The target is a transcriptional regulator from the *Mycobacterium avium* complex, and the chain shown may be only one domain of it. The binder is an 87-residue helical minibinder. In the starting design, the structure model settles on no dependable placement against the target, so at the outset nobody can say which residues touch what. Everything below, structures and verdicts alike, is a model's opinion of the interface and not a laboratory measurement.

Target sequence: MEFWPTAAIRSALQGGDIATWKRIAGALKRDPYGRTARQVEEVLEGTRPYGIAKALWEVLERARTHLEANERAEVARHVRLLIDRSGLAPQEFASRIGVTAEELDGYLDGSTSPTAALMIRIRRLSDRFVKVKSARSAEAN
Starting design: SEKERIEEALDRLFDATFEYYKKELKKLRRRLRRVKGDPEAREEVEEQIEELQDQYSADLAEIFMAYFDLEDGNEGDAIRVLERFAQ

Predicted complex (target, then binder):
């Protein structure tokens, strides 16, 4: 983990050395919403970056895009799991949570993600149908 | 290892690129001071500085992307960047 005062980041972006710039780039890749990323944003706020500052900004933007895509993919896996647990067809699941089949497909392929509130509704619906299934199994026995 | 050799080559390219643009920028800044009484000459030098900095930013971004390609196991893509700068 990299610990720099913001003034050190500002100095590095204006005329630091290659070793320092590589360490900043690595920190941005590893933690694109972490302290170093916020310091870079603060230093560059209201400016038009060029040279190394622009290059590091592009590194940060790519790292964030990658992280956000990975996060959406994880949400998609959770949505798929909850639908599978419910035993409902995806079309019926979409109808019961108040979205179109196309919107649900977007959640499942990771192109979009449900809001936090919708994710709660998805979980609750899945839990309700798991409980119905358990009741049927107990009755059959 | 091959990954280590590629990373060392990228480090050398990074160092060389930085030193090249640092020297060129210093030359242009000295020229800018010499032409301070000539508005047209100053504008031309300022435009050259902007062009140099744009090229530097593009080169550095490409080199950083090669480091990411190497970390992600895309050694071929990283090597293509090294080959491009060798020409």
């Amino acid at each position: 983990m990299e610990f720099w005062p913001t003034a050190a980041i500002r100095s590095a972006l204006q005329g630091g050395d290659i070793a320092t710039w590589k360490r900043i780039a690595g920190a941005l890749k590893r933690d694109p919403y972490g302290r170093t990323a916020r310091q870079v944003e603060e230093v560059l706020e209201g400016t038009r970056p060029y040279g190394i500052a622009k290059a590091l900004w592009e590194v940060l933007e790519r790292a964030r895009t990658h992280l956000e895509a990975n996060e959406r993919a994880e949400v998609a896996r959770h949505v798929r799991l909850l639908i599978d647990r419910s035993g409902l067809a995806p079309q019926e699941f979409a109808s019961r949570i108040g979205v179109t089949a196309e919107e649900l497909d977007g959640y499942l392929d990771g192109s979009t993600s449900p809001t936090a509130a919708l994710m709660i509704r998805i979980r609750r619906l899945s839990d309700r149908f798991v409980k119905v299934k358990s009741a049927r199994s107990a009755e059959a026995n | 290892s091959e990954k280590e050799r590629i990373e060392e080559a990228l480090d050398r390219l990074f160092d060389a690129t930085f030193e090249y643009y640092k020297k060129e920028l210093k030359k242009l800044r000295r020229r800018l001071r010499r032409v301070k009484g000539d508005p047209e000459a100053r504008e031309e030098v300022e435009e050259q500085i902007e062009e140099l900095q744009d090229q530097y930013s593009a080169d550095l971004a490409e080199i950083f992307m090669a480091y990411f390609d190497l970390e992600d196991g895309n050694e071929g893509d990283a090597i293509r960047v090294l080959e491009r700068f060798a020409q």

Each trial edits the parent sequence, meaning the best design so far, and is compared with it. An edit that does better becomes part of the new parent sequence; otherwise it is dropped.

Trial 1 is F64N, in the binder's second helix. On this prediction, F64N would make binding weaker, so F64 stays. Neither version has a dependable placement, so there are no contacts to compare. Asparagine is smaller and polar where phenylalanine is greasy, which may be the cost if this position faces a nonpolar surface.

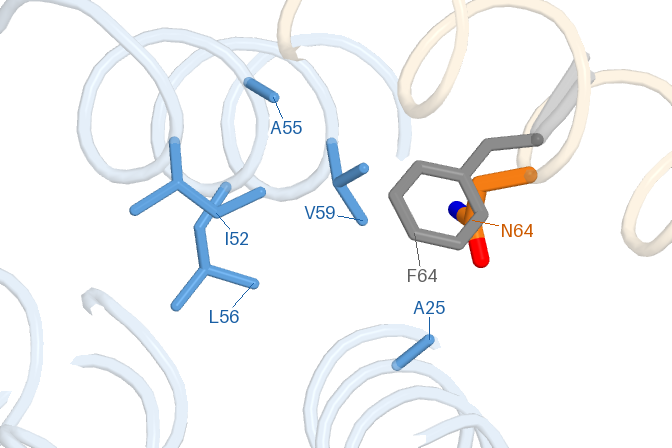
Close-up of F64N, with the old side chain in gray, the new one in orange and the target's A25, I52, A55, L56 and V59 in blue. The close-ups each come from a single predicted structure, whose polar contacts are dashed; the text follows the consensus of the predictions, so the two can differ.

Trial 2 is L60M, one helical turn before F64. The L60M variant's predicted affinity for the target is maintained, and the parent sequence is kept. The placement is again unsettled. Leucine and methionine are both nonpolar and similar in size, which plausibly makes this a quiet swap.

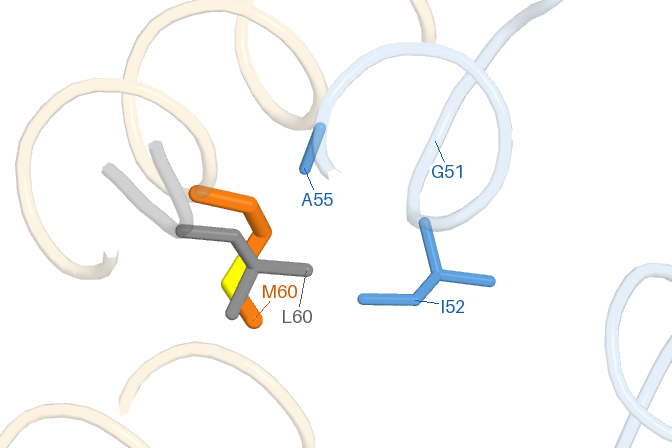
Close-up of L60M near the target's G51, I52 and A55.

Trial 3 is F64R. Its predicted effect on binding is unfavorable, and F64 stays. With no reliable placement before or after, the contacts cannot explain this. Like asparagine, arginine is polar, and it also carries a positive charge; the likely inference is that position 64 prefers something greasy.

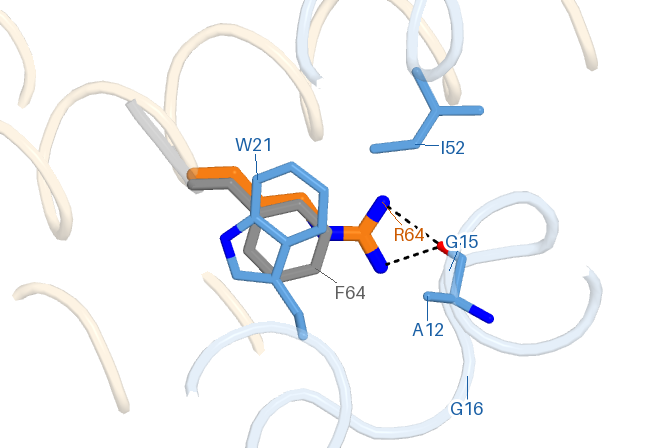
Close-up of F64R, with the old binder laid onto the new pose, near the target's A12, G15, G16, W21 and I52.

Trial 4 pairs L60N with F64L. The binder with both is a comparable predicted hit to the parent sequence, which is kept. The pair cannot be separated: one edit may offset the other, or neither may matter much here. Still no dependable placement exists to help decide.

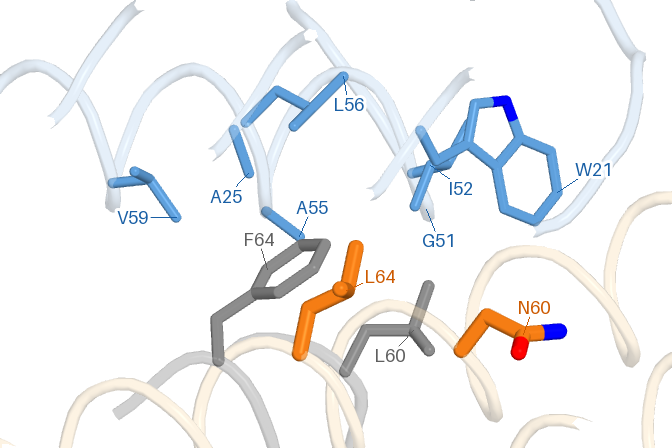
Close-up of F64L and L60N near the target's W21, A25, G51, I52, A55, L56 and V59.

Trial 5 combines D11E and D15S in the first helix with E71Q in the second. On this prediction, the three together would make binding no different, and none is carried forward. The variant does show contacts: E11 forms a salt bridge with the target's K22, S15 only grazes the target's I18, and Q71 hydrogen-bonds to the target's K29. The parent sequence has no dependable placement to set beside these, so what they add is unknown.

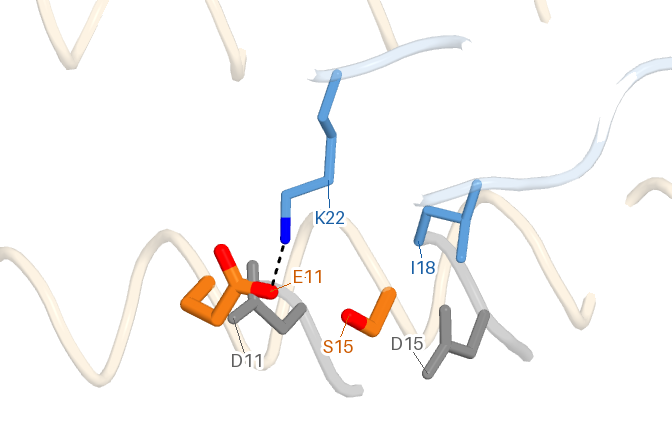
Close-up of D11E and D15S near the target's I18 and K22.

Trial 6 joins K3A, near the start of the first helix, with L82I in the third. The predicted affinity of the K3A and L82I variant increases, and both edits are carried forward. Neither A3 nor I82 makes a lasting contact with the target, so the interface does not explain the gain, and the two edits share it.

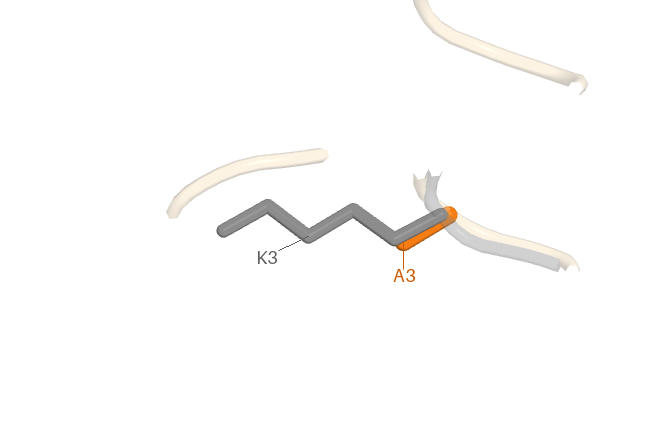
Close-up of K3A, with the old binder laid onto the new pose and no target residue near enough to be drawn.

Trial 7 pairs D11N with F14A, both in the first helix. Their predicted effect on binding is null, and the parent sequence is kept. In that parent, D11 forms a salt bridge with the target's K22, and F14 packs against the target's I18 and W21. N11 has no charge to offer K22 and merely grazes it, while A14 keeps only a light touch on I18. Both contacts shrink, yet the prediction holds level, which the contacts do not explain.

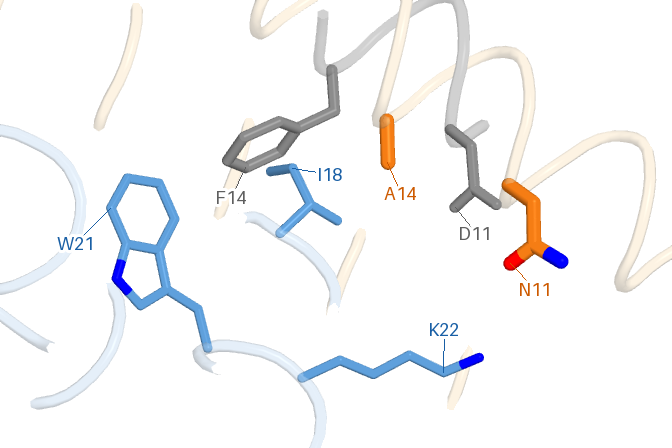
Close-up of F14A and D11N near the target's I18, W21 and K22.

Trial 8 makes three edits in the second helix: Q53E, A61F and E71Q. The binder with all three is a far stronger predicted hit than the parent sequence, and all three are carried forward. Q53 lies against the target's Y50; E53 keeps that contact and adds a salt bridge with the target's R48. A61 reaches only the target's E58, whereas F61 covers A55, E58, V59 and R62. E71 had a salt bridge with the target's K29, and Q71 has no lasting contact. The larger side chain at 61 and the new charge pair at 53 are plausible contributors, but no variant isolates either. Elsewhere, the binder's L25, R29 and Y56 all gain contacts with the target's Y50.

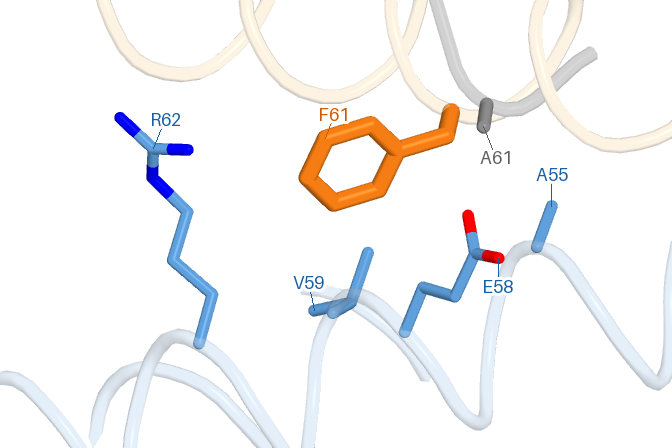
Close-up of A61F near the target's A55, E58, V59 and R62.

Trial 9 pairs E53Y with S57R. On this prediction, the two together would make binding much weaker, and neither is kept. E53's salt bridge with the target's R48 disappears, and Y53 finds no lasting contact. S57 had hydrogen-bonded to the backbone of the target's G51 and packed on its K54; R57 leans on Y50 instead. The binder's F14 and F18 also lose W21. An uncharged tyrosine cannot replace glutamate's charge pairing, which may be part of the loss.

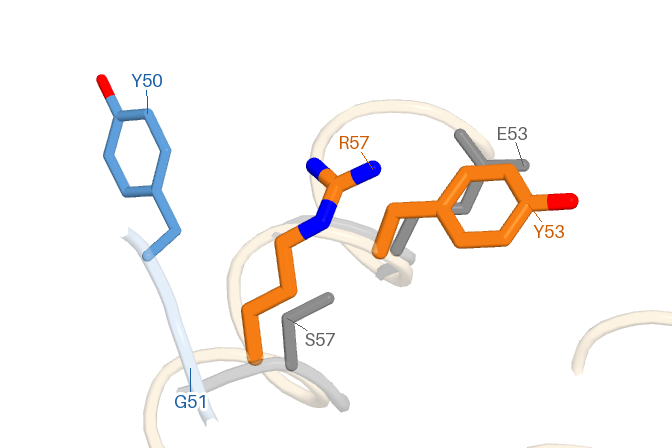
Close-up of S57R and E53Y, with the old binder laid onto the new pose, near the target's Y50 and G51.

Trial 10 pairs S57P with F64L. The variant's predicted affinity for the target decreases sharply, and the parent sequence stands. P57 still packs on the target's G51 and K54 but loses the side-chain hydrogen bond to G51's backbone. F64 had touched the target's W21, A25, I52, A55, L56 and V59; L64 keeps only V59. Leucine is smaller and has no ring, which probably leaves much of that surface uncovered, though the proline may share the blame. F64L was also present in the level result of trial 4, where no dependable placement existed.

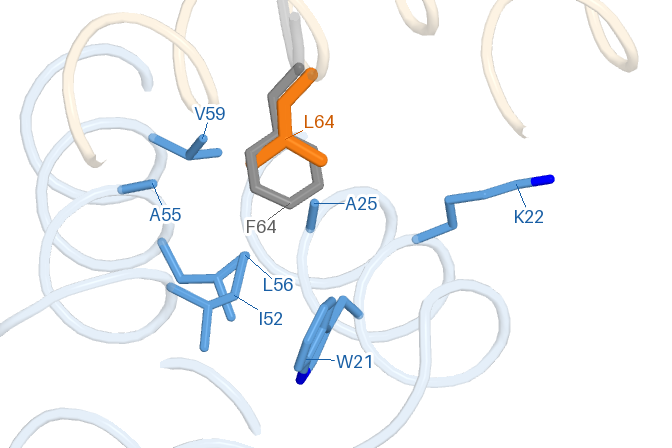
Close-up of F64L near the target's W21, K22, A25, I52, A55, L56 and V59.

Trial 11 is Y56M, alone. Its predicted effect on binding is favorable, and M56 is carried forward. Y56 packs on the target's Y50 and G51, while M56 keeps only G51. The binder's L25 and R29 let go of Y50 too. In exchange, E53 hydrogen-bonds to G51's backbone, D54 forms a salt bridge with the target's K54, and S57 packs on G51, though S57 gives up its own hydrogen bond there. The neighbors' new contacts may outweigh the lost ones.

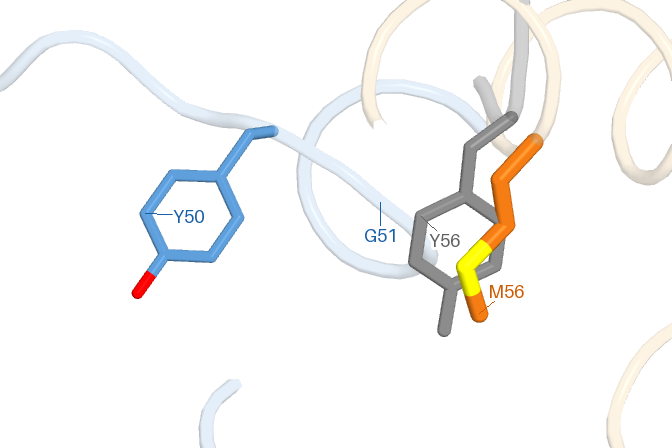
Close-up of Y56M near the target's Y50 and G51.

Trial 12 combines F14H, E50Y and L60A. The binder with all three is a weaker predicted hit than the parent sequence, which is kept. H14 holds the target's I18 but not W21; Y50 of the binder only brushes the target's R48, with which E50 had a salt bridge; A60 packs on G51 where L60 had packed on I52. The whole pose shifts, and D11 loses both I18 and its salt bridge with K22. Lost charge pairing at position 50 is one plausible factor among several.

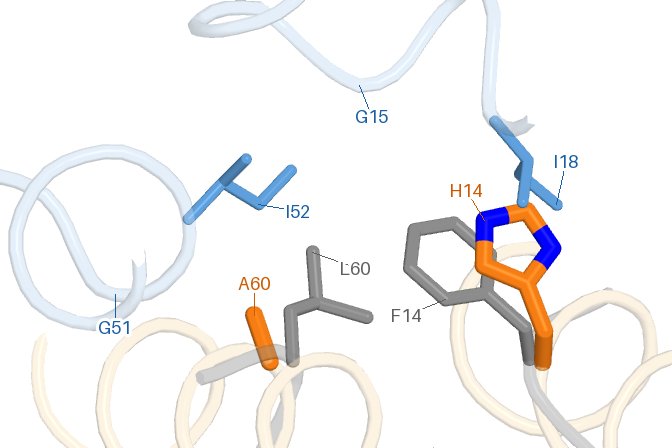
Close-up of F14H and L60A, with the old binder laid onto the new pose, near the target's G15, I18, G51 and I52.

Trial 13 is F68L, alone in the second helix. On this prediction, F68L would make binding much weaker, and F68 stays. F68 packs on the target's A25, K29 and V59; L68 loses A25 and only skims the other two. Leucine's smaller, ringless side chain probably fills this spot poorly.

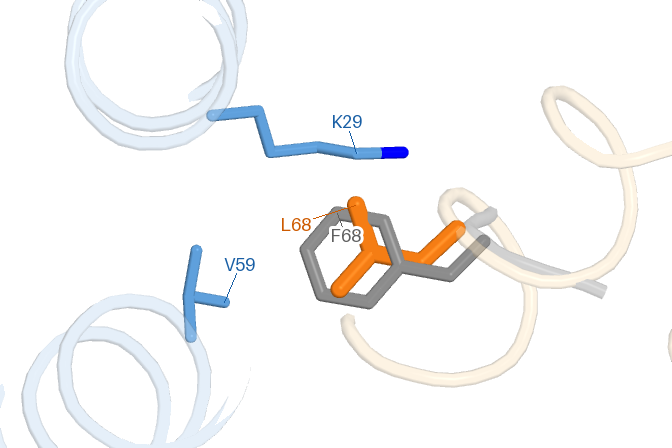
Close-up of F68L, with the old binder laid onto the new pose, near the target's K29 and V59.

Trial 14 is Y67V, also alone. The variant's predicted affinity for the target decreases, and Y67 stays. Y67 packs on the target's K22, and V67 makes no lasting contact, probably because it is too small. F14 and D15 pick up contacts with K22, but E7 loses its salt bridge there, and F18 loses W21.

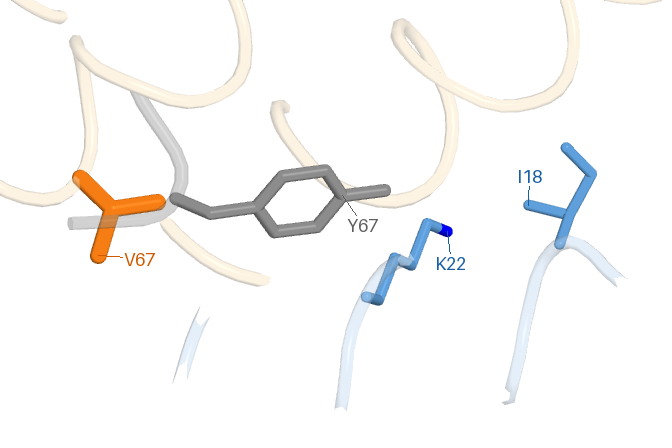
Close-up of Y67V near the target's I18 and K22.

Trial 15 combines E50M, E53D and F68Y. Their joint predicted effect on binding is strongly unfavorable, and none is kept. M50 cannot form E50's salt bridge with the target's R48. D53 keeps the charge but is shorter, and only grazes Y50 and G51. Y68 holds K29 and V59 but loses A25. Any of these could contribute, and the trial does not separate them.

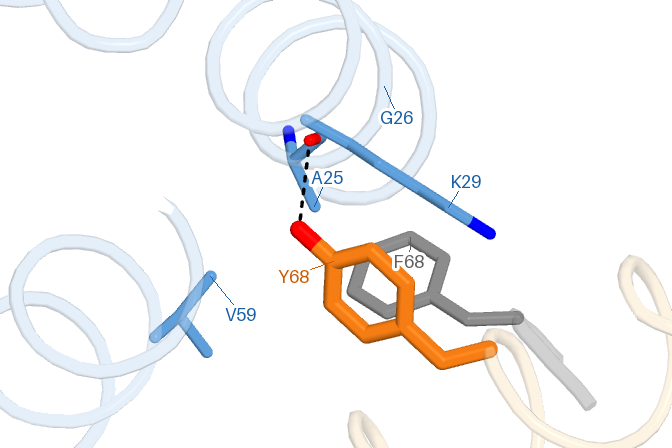
Close-up of F68Y near the target's A25, G26, K29 and V59.

Trial 16 pairs F61L with F68L. The binder with both is a far weaker predicted hit than the parent sequence, which is kept. L61 holds only E58 of the four target residues F61 touches, and L68 holds only K29. Two rings give way to smaller side chains, a likely loss of coverage. F68L does as badly alone, so the share due to F61L is unclear.

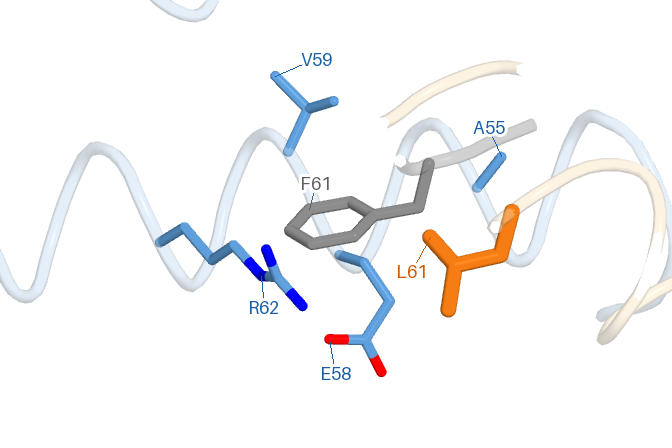
Close-up of F61L near the target's A55, E58, V59 and R62.

Trial 17 combines E53K, F61Y and F68M. On this prediction, the three together would make binding much weaker, and the parent sequence stands. K53 still packs on the target's Y50 and gains a hydrogen bond to it through its own backbone, but E53's side-chain bond to G51's backbone is gone. Y61 hydrogen-bonds to E58 yet loses V59 and R62, and M68 loses K29. The new polar contacts evidently do not make up the difference, though no single edit can be blamed.

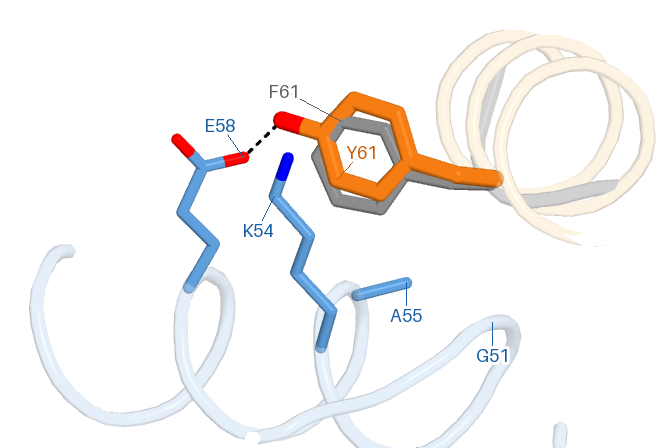
Close-up of F61Y, with the old binder laid onto the new pose, near the target's G51, K54, A55 and E58.

The overall best is therefore the parent sequence set in trial 11: the starting design plus K3A, L82I, Q53E, A61F, E71Q and Y56M. It is predicted to bind far better than the start, and its placement is now a confident one.

Final design: SEAERIEEALDRLFDATFEYYKKELKKLRRRLRRVKGDPEAREEVEEQIEELEDQMSADLFEIFMAYFDLQDGNEGDAIRVIERFAQ

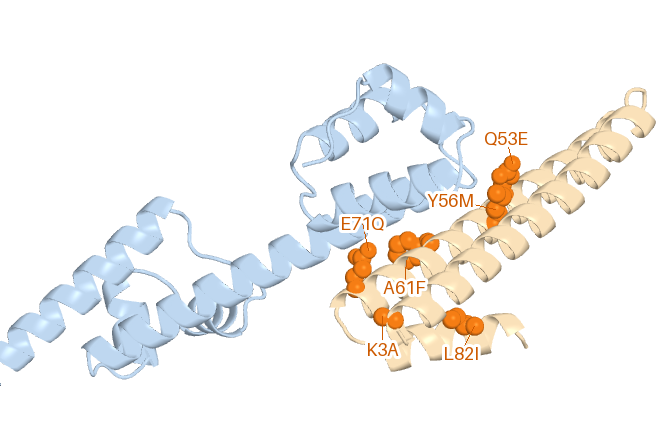
The whole final complex, with the target in pale blue, the binder in pale orange and the side chains that differ from the start as orange spheres.

The predictions favor a binder whose second helix lays a greasy, aromatic face on the target. F64 sits at its center, over W21, A25, I52, A55, L56 and V59. Asparagine and arginine each do worse there alone, and leucine is doubtful. F68 covers A25, K29 and V59, and leucine alone costs a great deal. F61 spans A55 to R62; it arrived in a winning group, and leucine and tyrosine appear only in losing ones. Y67 should stay large enough to reach K22.

Around that face, the predictions favor acidic side chains opposite the target's basic ones: E50 for R48, D54 for K54, D72 for K29, and E7 and D11 for K22. This is suggestive only, since D11N with F14A changed nothing in an earlier parent, and E7, D54 and D72 were never edited. E53 is best left as glutamate, as tyrosine, aspartate and lysine all sit in losing groups.

Near the G51 loop, methionine at 56 is favored over tyrosine, and a small serine at 57 looks safer than arginine or proline, though neither was tried alone. Position 60 accepts leucine or methionine. The things to avoid are polar or charged side chains at 64, shrinking the aromatic at 68, and assuming that an added hydrogen bond repays lost packing.